Fitting a helical minibinder to a DUF3127 protein

The binder covers a surface built mostly of beta strands, where aromatic rings lie among arginines, lysines and other polar side chains. This surface belongs to the target, a DUF3127 domain-containing protein from the PVC group.

Target sequence: MYELNGTVKEIFEEKTFGSGFNVREFVVTTDADKYPQDICLQCVKEKVEMVNKLNKGDKVKISFDLRGREYQGRYFVNLNAWKVESAGSSPAGGDEPPPYDPGDEVLDEEPPF

Starting binder, 63 residues: SYRFRRLMREFERYFPELFRKLGPDDEAVRKFILIMNFIEEEEDEKLAENAIKELKRILRELQ

A model of the two together, with the target as the first chain:
Amino acid sequence: MYELNGTVKEIFEEKTFGSGFNVREFVVTTDADKYPQDICLQCVKEKVEMVNKLNKGDKVKISFDLRGREYQGRYFVNLNAWKVESAGSSPAGGDEPPPYDPGDEVLDEEPPF
Amino acid sequence: SYRFRRLMREFERYFPELFRKLGPDDEAVRKFILIMNFIEEEEDEKLAENAIKELKRILRELQ
């Protein structure tokens, strides 16, 4: 089981394979000190709905499996996402810095954040 | 299951030709490889049948 944290960079169009197999790919730029990585992941079947809810710029934690195969001397790998946790795409999310003093705010004593 | 193994043998009868004609970097080829992993993990006979149909359709279009 693998996890990565990052920011959604790109979301590709959903593709269907035959009449019943849906795939959607998306790219997350990893949270890293020096060397962020652009990691392409995919969801399949009913899990595609997790990607349909994402927007570019969303901060996410992705849980995924490695799916690999050898075929005729070539090695293939796909990162199959099975859980997406959004960390702060909403205005009510927790990563916005607290306002210092917006005057007469709806809360009298807003915690720092 | 016996039927599932027959379906996988049928897929493997045709997939090498697609791989040879289009190569390992082709989008369709890579998607078939992805689907094989899911078909095998779940032994999904319906997905296997659909994959075989699609594989044959593409090969006919390439002739």
């Amino acid at each position: 089981m693998y996890e990565l944290n990052g920011t959604v960079k790109e979301i590709f169009e959903e593709k269907t394979f035959g009449s019943g197999f849906n795939v959607r790919e998306f790219v997350v730029t990893t949270d890293a000190d020096k060397y962020p990585q652009d990691i392409c992941l995919q969801c399949v079947k009913e899990k595609v709905e997790m990607v349909n809810k994402l927007n570019k710029g969303d901060k996410v934690k992705i849980s995924f499996d490695l799916r690999g195969r050898e075929y005729q001397g070539r090695y293939f790998v796909n990162l199959n996402a099975w859980k997406v946790e959004s960390a702060g795409s909403s205005p009510a999310g927790g990563d916005e810095p607290p306002p210092y003093d917006p005057g007469d705010e709806v809360l009298d004593e807003e915690p720092p954040f | 299951s016996y039927r599932f193994r027959r379906l996988m043998r049928e897929f493997e009868r045709y997939f090498p030709e697609l791989f040879r004609k289009l190569g390992p970097d082709d989008e369709a080829v890579r998607k078939f490889i992805l689907i094989m992993n899911f078909i095998e993990e779940e032994e999904d006979e319906k997905l296997a049948e659909n994959a075989i149909k699609e594989l044959k359709r593409i090969l006919r279009e390439l002739q």

All structures and effects on binding here are computer predictions, not measurements. Each mutant is made from the running best, initially the starting binder, and replaces it only if predicted binding is stronger.

What happens on changing the binder's phenylalanine 15 to asparagine, arginine 30 to lysine and glutamate 41 to aspartate? Predicted binding is weaker. Positions 15 and 30 lose their packing on target Tyr71 and Phe76, respectively, and the binder shifts, though its Asp41 keeps the salt bridge to target Arg67. Lost contact with the rings is a plausible cause, but no change is tested alone.

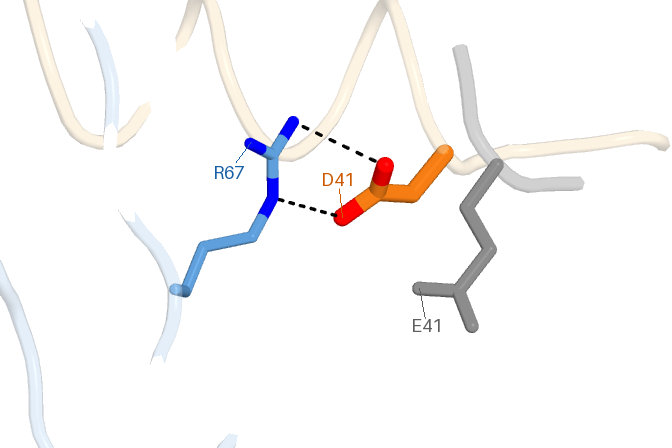
Glutamate 41 to aspartate beside target Arg67, with the old side chain gray, the new one orange and the target blue. Here and below, any dashes link polar atoms that lie close in one sampled model; some don't hold up in repeat predictions, and the text doesn't count them.

How does the binder fare with isoleucine 35 to methionine and phenylalanine 38 to arginine? This mutant has weaker predicted binding. Methionine covers target Phe17 and Phe21 as isoleucine does. The arginine still reaches target Phe21 and Val44, but loses Asn80 and brings a positive charge close to target Arg67, so repulsion may contribute.

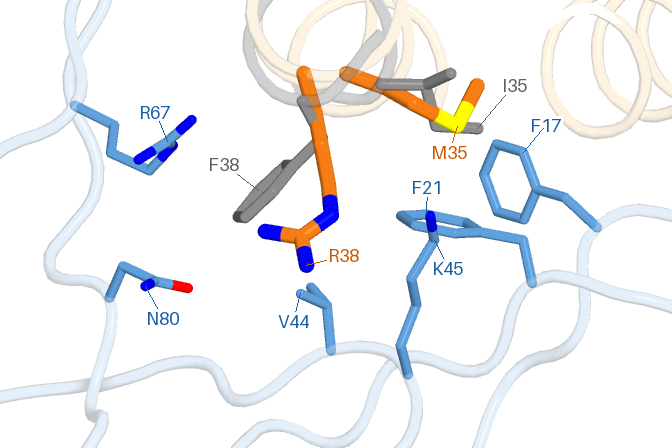
Phenylalanine 38 to arginine and isoleucine 35 to methionine, with target Phe17, Phe21, Val44 and Arg67.

What about phenylalanine 15 to isoleucine, lysine 31 to glutamine and isoleucine 35 to methionine? Predicted binding is much weaker. Between them, the original side chains rest on target Tyr71, Phe17 and Phe21. The mutant cannot be placed reliably on the target, leaving no new contacts to interpret.

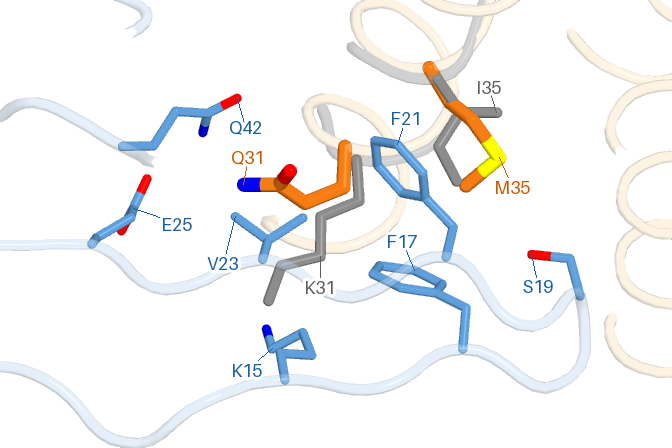
Lysine 31 to glutamine and isoleucine 35 to methionine, with target Lys15, Phe17, Phe21 and Val23.

What does phenylalanine 19 to arginine do alone? It makes predicted binding far weaker. The phenylalanine lies against target Tyr71, Gln72 and Phe76, while with arginine no trustworthy arrangement of the complex emerges. A flexible, charged side chain probably substitutes poorly for a ring in this aromatic patch.

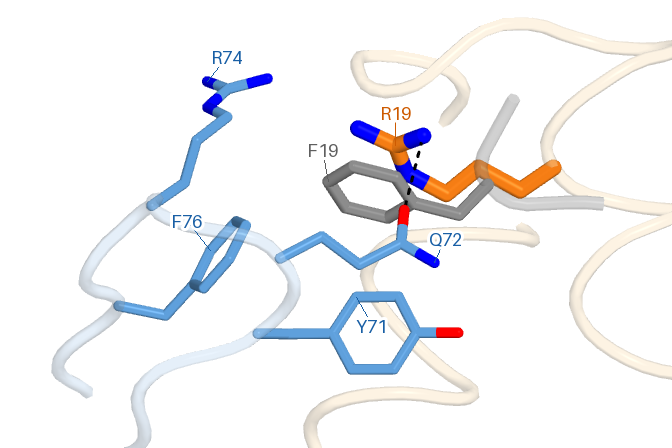
Phenylalanine 19 to arginine among target Tyr71, Gln72, Arg74 and Phe76.

And lysine 31 to methionine? Predicted binding is stronger, and this mutant becomes the running best. Lysine leans on target Phe17; methionine does so too and also reaches Val23. Elsewhere, binder Glu54 gains contact with target Gly18. A long, uncharged side chain seems better suited to the nonpolar surface under position 31.

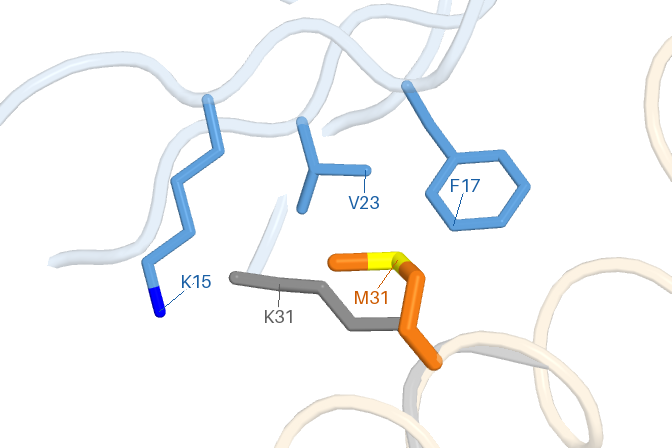
Lysine 31 to methionine near target Lys15, Phe17 and Val23.

What follows from phenylalanine 15 to leucine, asparagine 37 to aspartate and phenylalanine 38 to tyrosine? Together they give stronger predicted binding, and all are carried forward. Leucine stays against target Tyr71. Aspartate turns a hydrogen bond with target Arg69 into a salt bridge. Tyrosine preserves the ring's packing on target Phe21, Val44 and Arg67 while adding a hydrogen bond to Asn80. The new polar pairings may outweigh some packing lost by binder Phe19 and Leu34, though the credit cannot be divided.

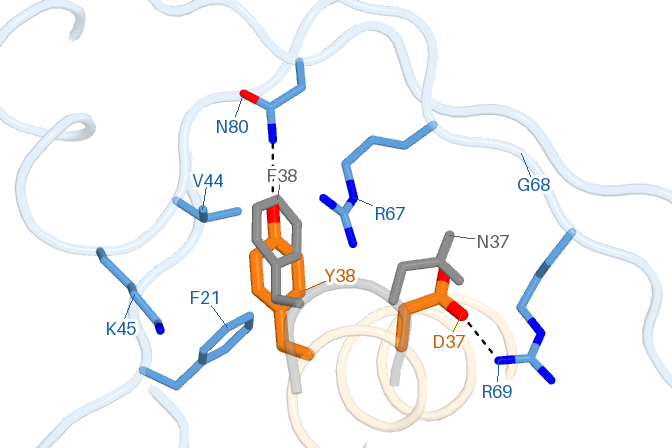
Phenylalanine 38 to tyrosine and asparagine 37 to aspartate, with target Phe21, Val44, Arg67, Arg69 and Asn80.

How do methionine 31 to proline, aspartate 37 to asparagine and tyrosine 38 to phenylalanine compare? Predicted binding becomes much weaker. The salt bridge from position 37 to target Arg69 reverts to a hydrogen bond, and the hydrogen bond to target Asn80 disappears. Proline touches target Lys15 and Phe17 but misses Val23. Lacking a backbone amide hydrogen, it may also disturb the binder's second helix.

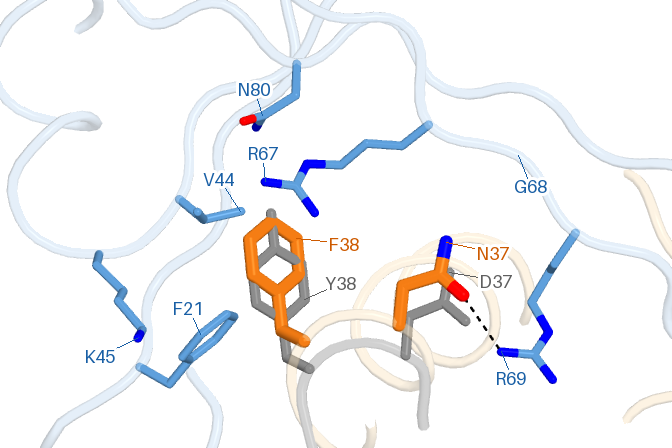
Tyrosine 38 to phenylalanine and aspartate 37 to asparagine, with target Phe21, Arg67, Arg69 and Asn80.

What comes of phenylalanine 19 to tyrosine, tyrosine 38 to aspartate and glutamate 40 to glutamine? The result is far weaker predicted binding. Position 19 keeps its partners. Aspartate forms a salt bridge with target Arg67 but gives up Val44 and Asn80, and glutamine reduces a salt bridge with target Arg69 to a hydrogen bond. The new charge pair apparently cannot make up for the combined losses.

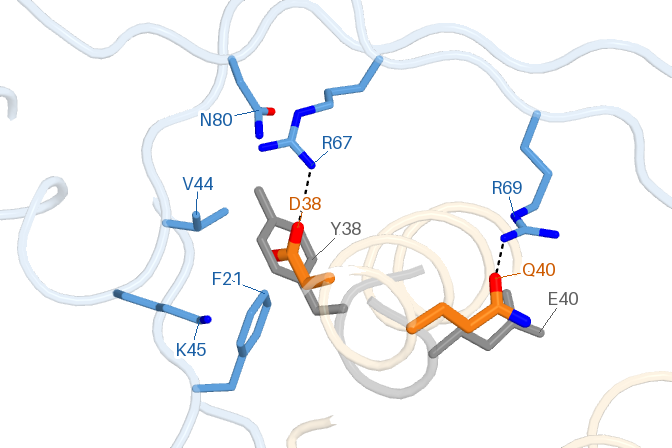
Tyrosine 38 to aspartate and glutamate 40 to glutamine, with target Phe21, Val44, Arg67, Arg69 and Asn80.

What about proline 16 to serine with glutamate 27 to tyrosine? Predicted binding is stronger, so both join the running best. Where proline only grazes the target, serine makes a backbone hydrogen bond with target Tyr71. Position 27 trades a salt bridge to target Lys15 for packing on target Phe17 and Glu25. Binder Asn50 also gains a hydrogen bond to target Ser19. Either change, or both, could account for the gain.

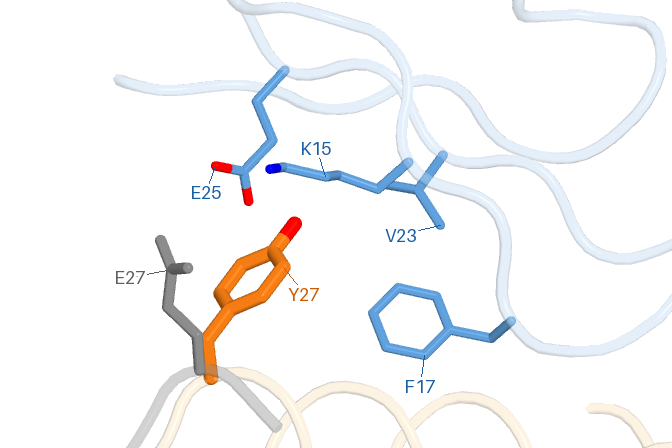
Glutamate 27 to tyrosine beside target Lys15, Phe17, Val23 and Glu25.

What is the effect of lysine 46 to arginine? Predicted binding is essentially unchanged, and lysine stays. Neither side chain makes lasting contact with the target from this spot in the third helix, which probably explains the indifference.

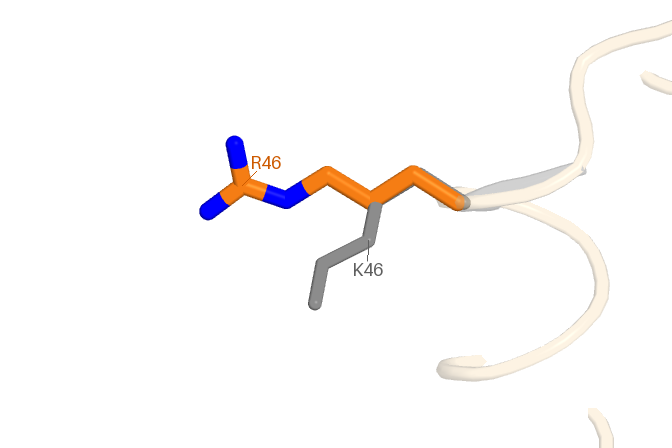
Lysine 46 to arginine, with no target residue near enough to draw.

How does leucine 34 to histidine fare? Predicted binding weakens. Leucine, in the second helix, sits against target Phe21 and Asn78. Histidine forms hydrogen bonds to target Gln42 and Asn78 and touches Arg67, but leaves Phe21, while binder Asp37 loses its salt bridge to target Arg69. The new hydrogen bonds may not repay those losses and the cost of burying a polar ring.

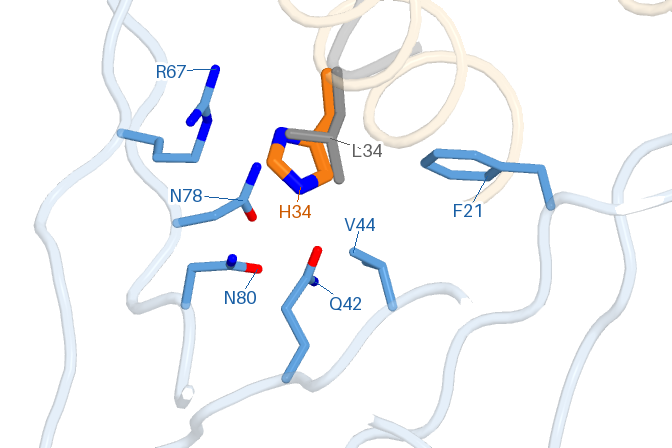
Leucine 34 to histidine among target Phe21, Gln42, Arg67 and Asn78.

And arginine 20 to asparagine with alanine 28 to aspartate? This pair gives weaker predicted binding. Position 20 has no stable target partner either way, and the aspartate gains a salt bridge to target Lys15. However, binder Tyr27 comes off target Phe17, and binder Leu34 off target Phe21. That packing may be worth more than the added charge pair.

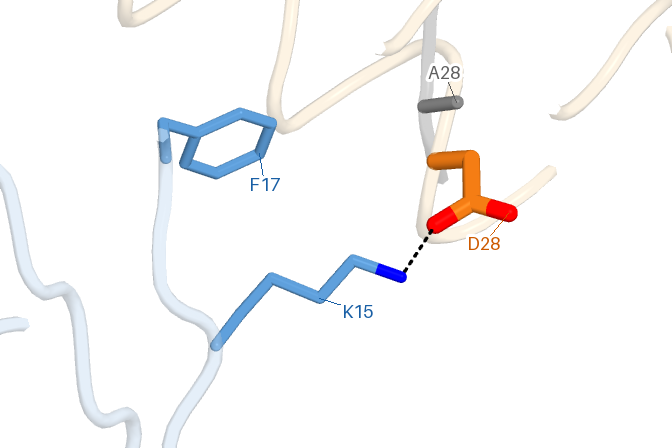
Alanine 28 to aspartate near target Lys15 and Phe17.

What does phenylalanine 32 to tryptophan do? Predicted binding is weaker. Either ring touches target Phe17, but with tryptophan the binder's Tyr27, Met31 and Leu34 lose the target's Phe17, Val23 and Phe21, respectively. Polar contacts appear elsewhere, yet the bulkier ring seems to cost more by unsettling its neighbours.

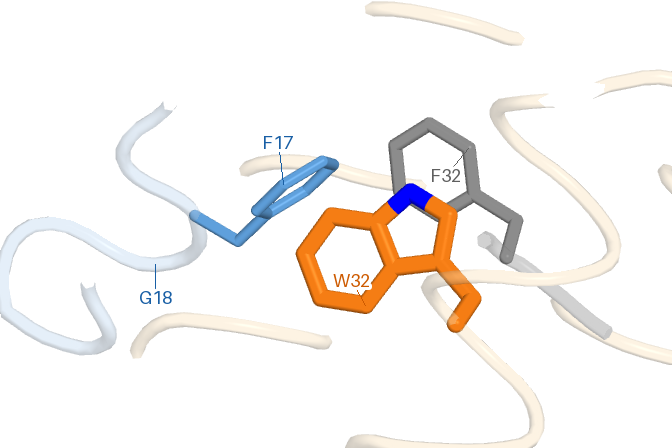
Phenylalanine 32 to tryptophan beside target Phe17 and Gly18.

What happens with isoleucine 35 to leucine and glutamate 54 to glutamine? The mutant shows weaker predicted binding. Leucine retains target Phe17 and Phe21, while glutamine stays on Phe17 and exchanges packing on target Gly18 for a hydrogen bond to its backbone. These contacts do not explain the decline.

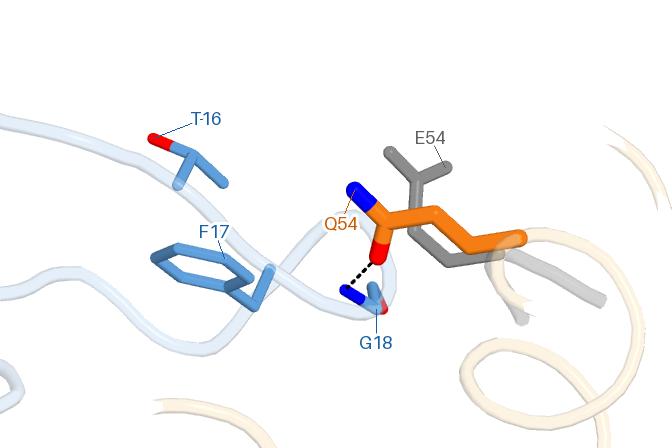
Glutamate 54 to glutamine near target Thr16, Phe17 and Gly18.

How about glutamate 12 to aspartate? Predicted binding stays about level, and the change is not kept. Glutamate, in the first helix, only brushes target Tyr71, whereas aspartate forms a hydrogen bond with it. An extra hydrogen bond need not help, perhaps because water serves these groups equally well.

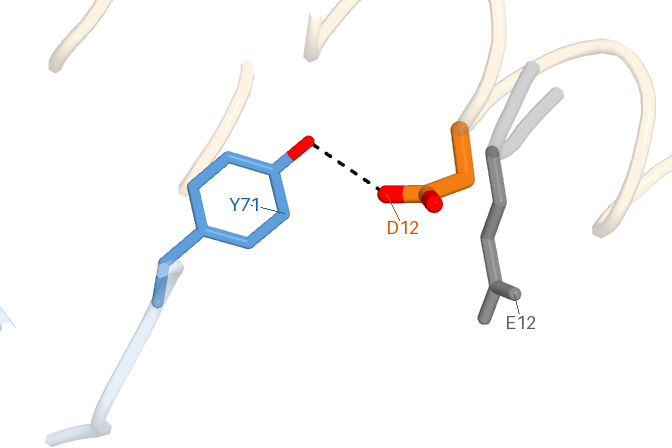
Glutamate 12 to aspartate beside target Tyr71.

What follows from leucine 15 to phenylalanine, methionine 31 to arginine and asparagine 50 to tryptophan? Predicted binding turns out weaker. Position 15 stays on target Tyr71, arginine keeps target Phe17 but loses Val23, and tryptophan trades the hydrogen bond to target Ser19 for packing on Phe17 and Gly18. Binder Tyr27 and Phe32 both leave target Phe17. The result fits a preference for methionine over a positive charge at 31, without isolating it.

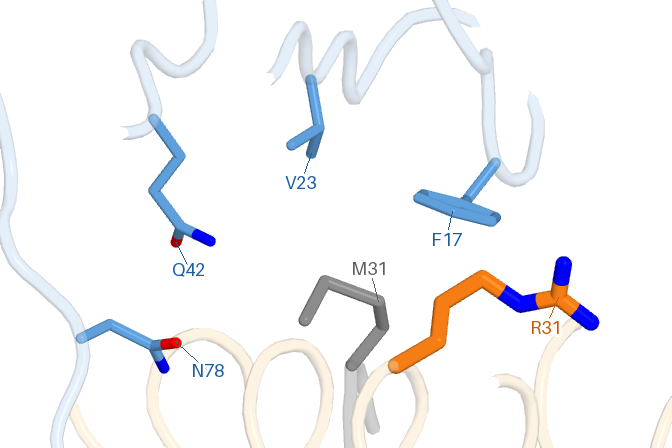
Methionine 31 to arginine with target Phe17, Val23, Gln42 and Asn78.

What comes of phenylalanine 19 to leucine, methionine 31 to leucine and isoleucine 33 to valine? Predicted binding is much weaker. Both leucines keep their predecessors' partners, but the shorter valine loses target Tyr71 while retaining Arg69 and Phe76. Binder Tyr27 and Leu34 also slip off target Phe17 and Phe21, respectively. All the changes preserve nonpolar character, which suggests that size and shape matter too.

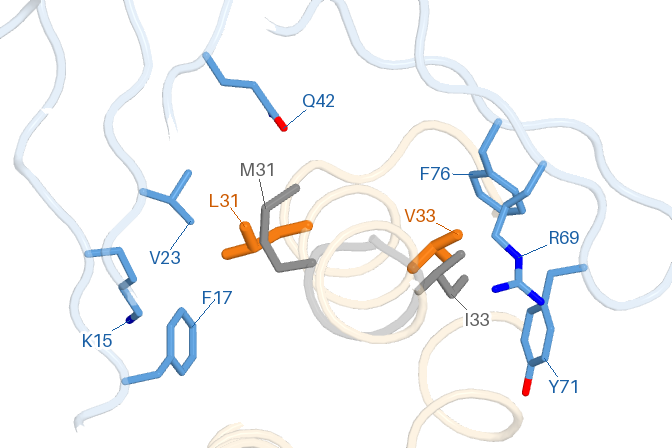
Isoleucine 33 to valine and methionine 31 to leucine, with target Phe17, Val23, Arg69, Tyr71 and Phe76.

The best design overall carries Leu15, Ser16, Tyr27, Met31, Asp37 and Tyr38. Its predicted binding is much stronger than the starting binder's, and its interface is modelled with confidence.

Final sequence: SYRFRRLMREFERYLSELFRKLGPDDYAVRMFILIMDYIEEEEDEKLAENAIKELKRILRELQ

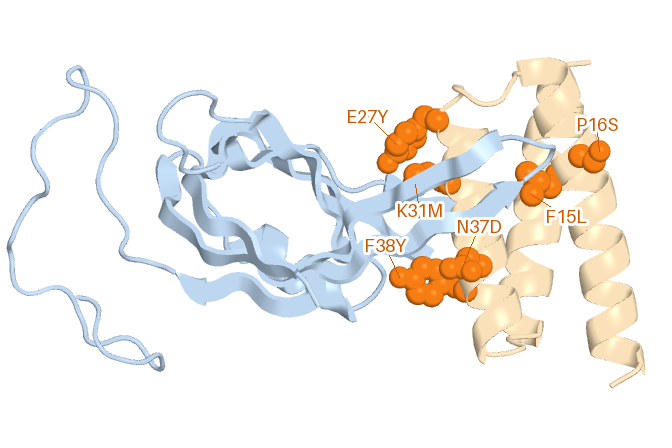
The whole final complex, with the target pale blue, the binder pale orange and side chains that differ from the start as orange spheres.

The predictions favor a binder whose second helix lays nonpolar side chains over target Phe17, Phe21 and Val23. Binder Met31, Phe32 and Leu34 each do better there than an alternative tested alone, and Tyr27 and Ile35 extend the cover. Around target Tyr71 and Phe76, the favored binder keeps an aromatic Phe19 and a nonpolar Ile33, supported by Leu15, Pro24, Arg30 and the backbone hydrogen bond at Ser16.

Opposite target Arg67 and Arg69, the predictions favor acidic side chains at binder positions 37, 40 and 41, with a tyrosine at 38 that both packs and forms a hydrogen bond to target Asn80, although this evidence comes from combined changes. They argue against arginine at binder position 19, tryptophan at 32 and histidine at 34, and less directly against charge at 38 and proline or arginine at 31. They also discourage adding polar contacts at the expense of packing on the target's aromatic rings.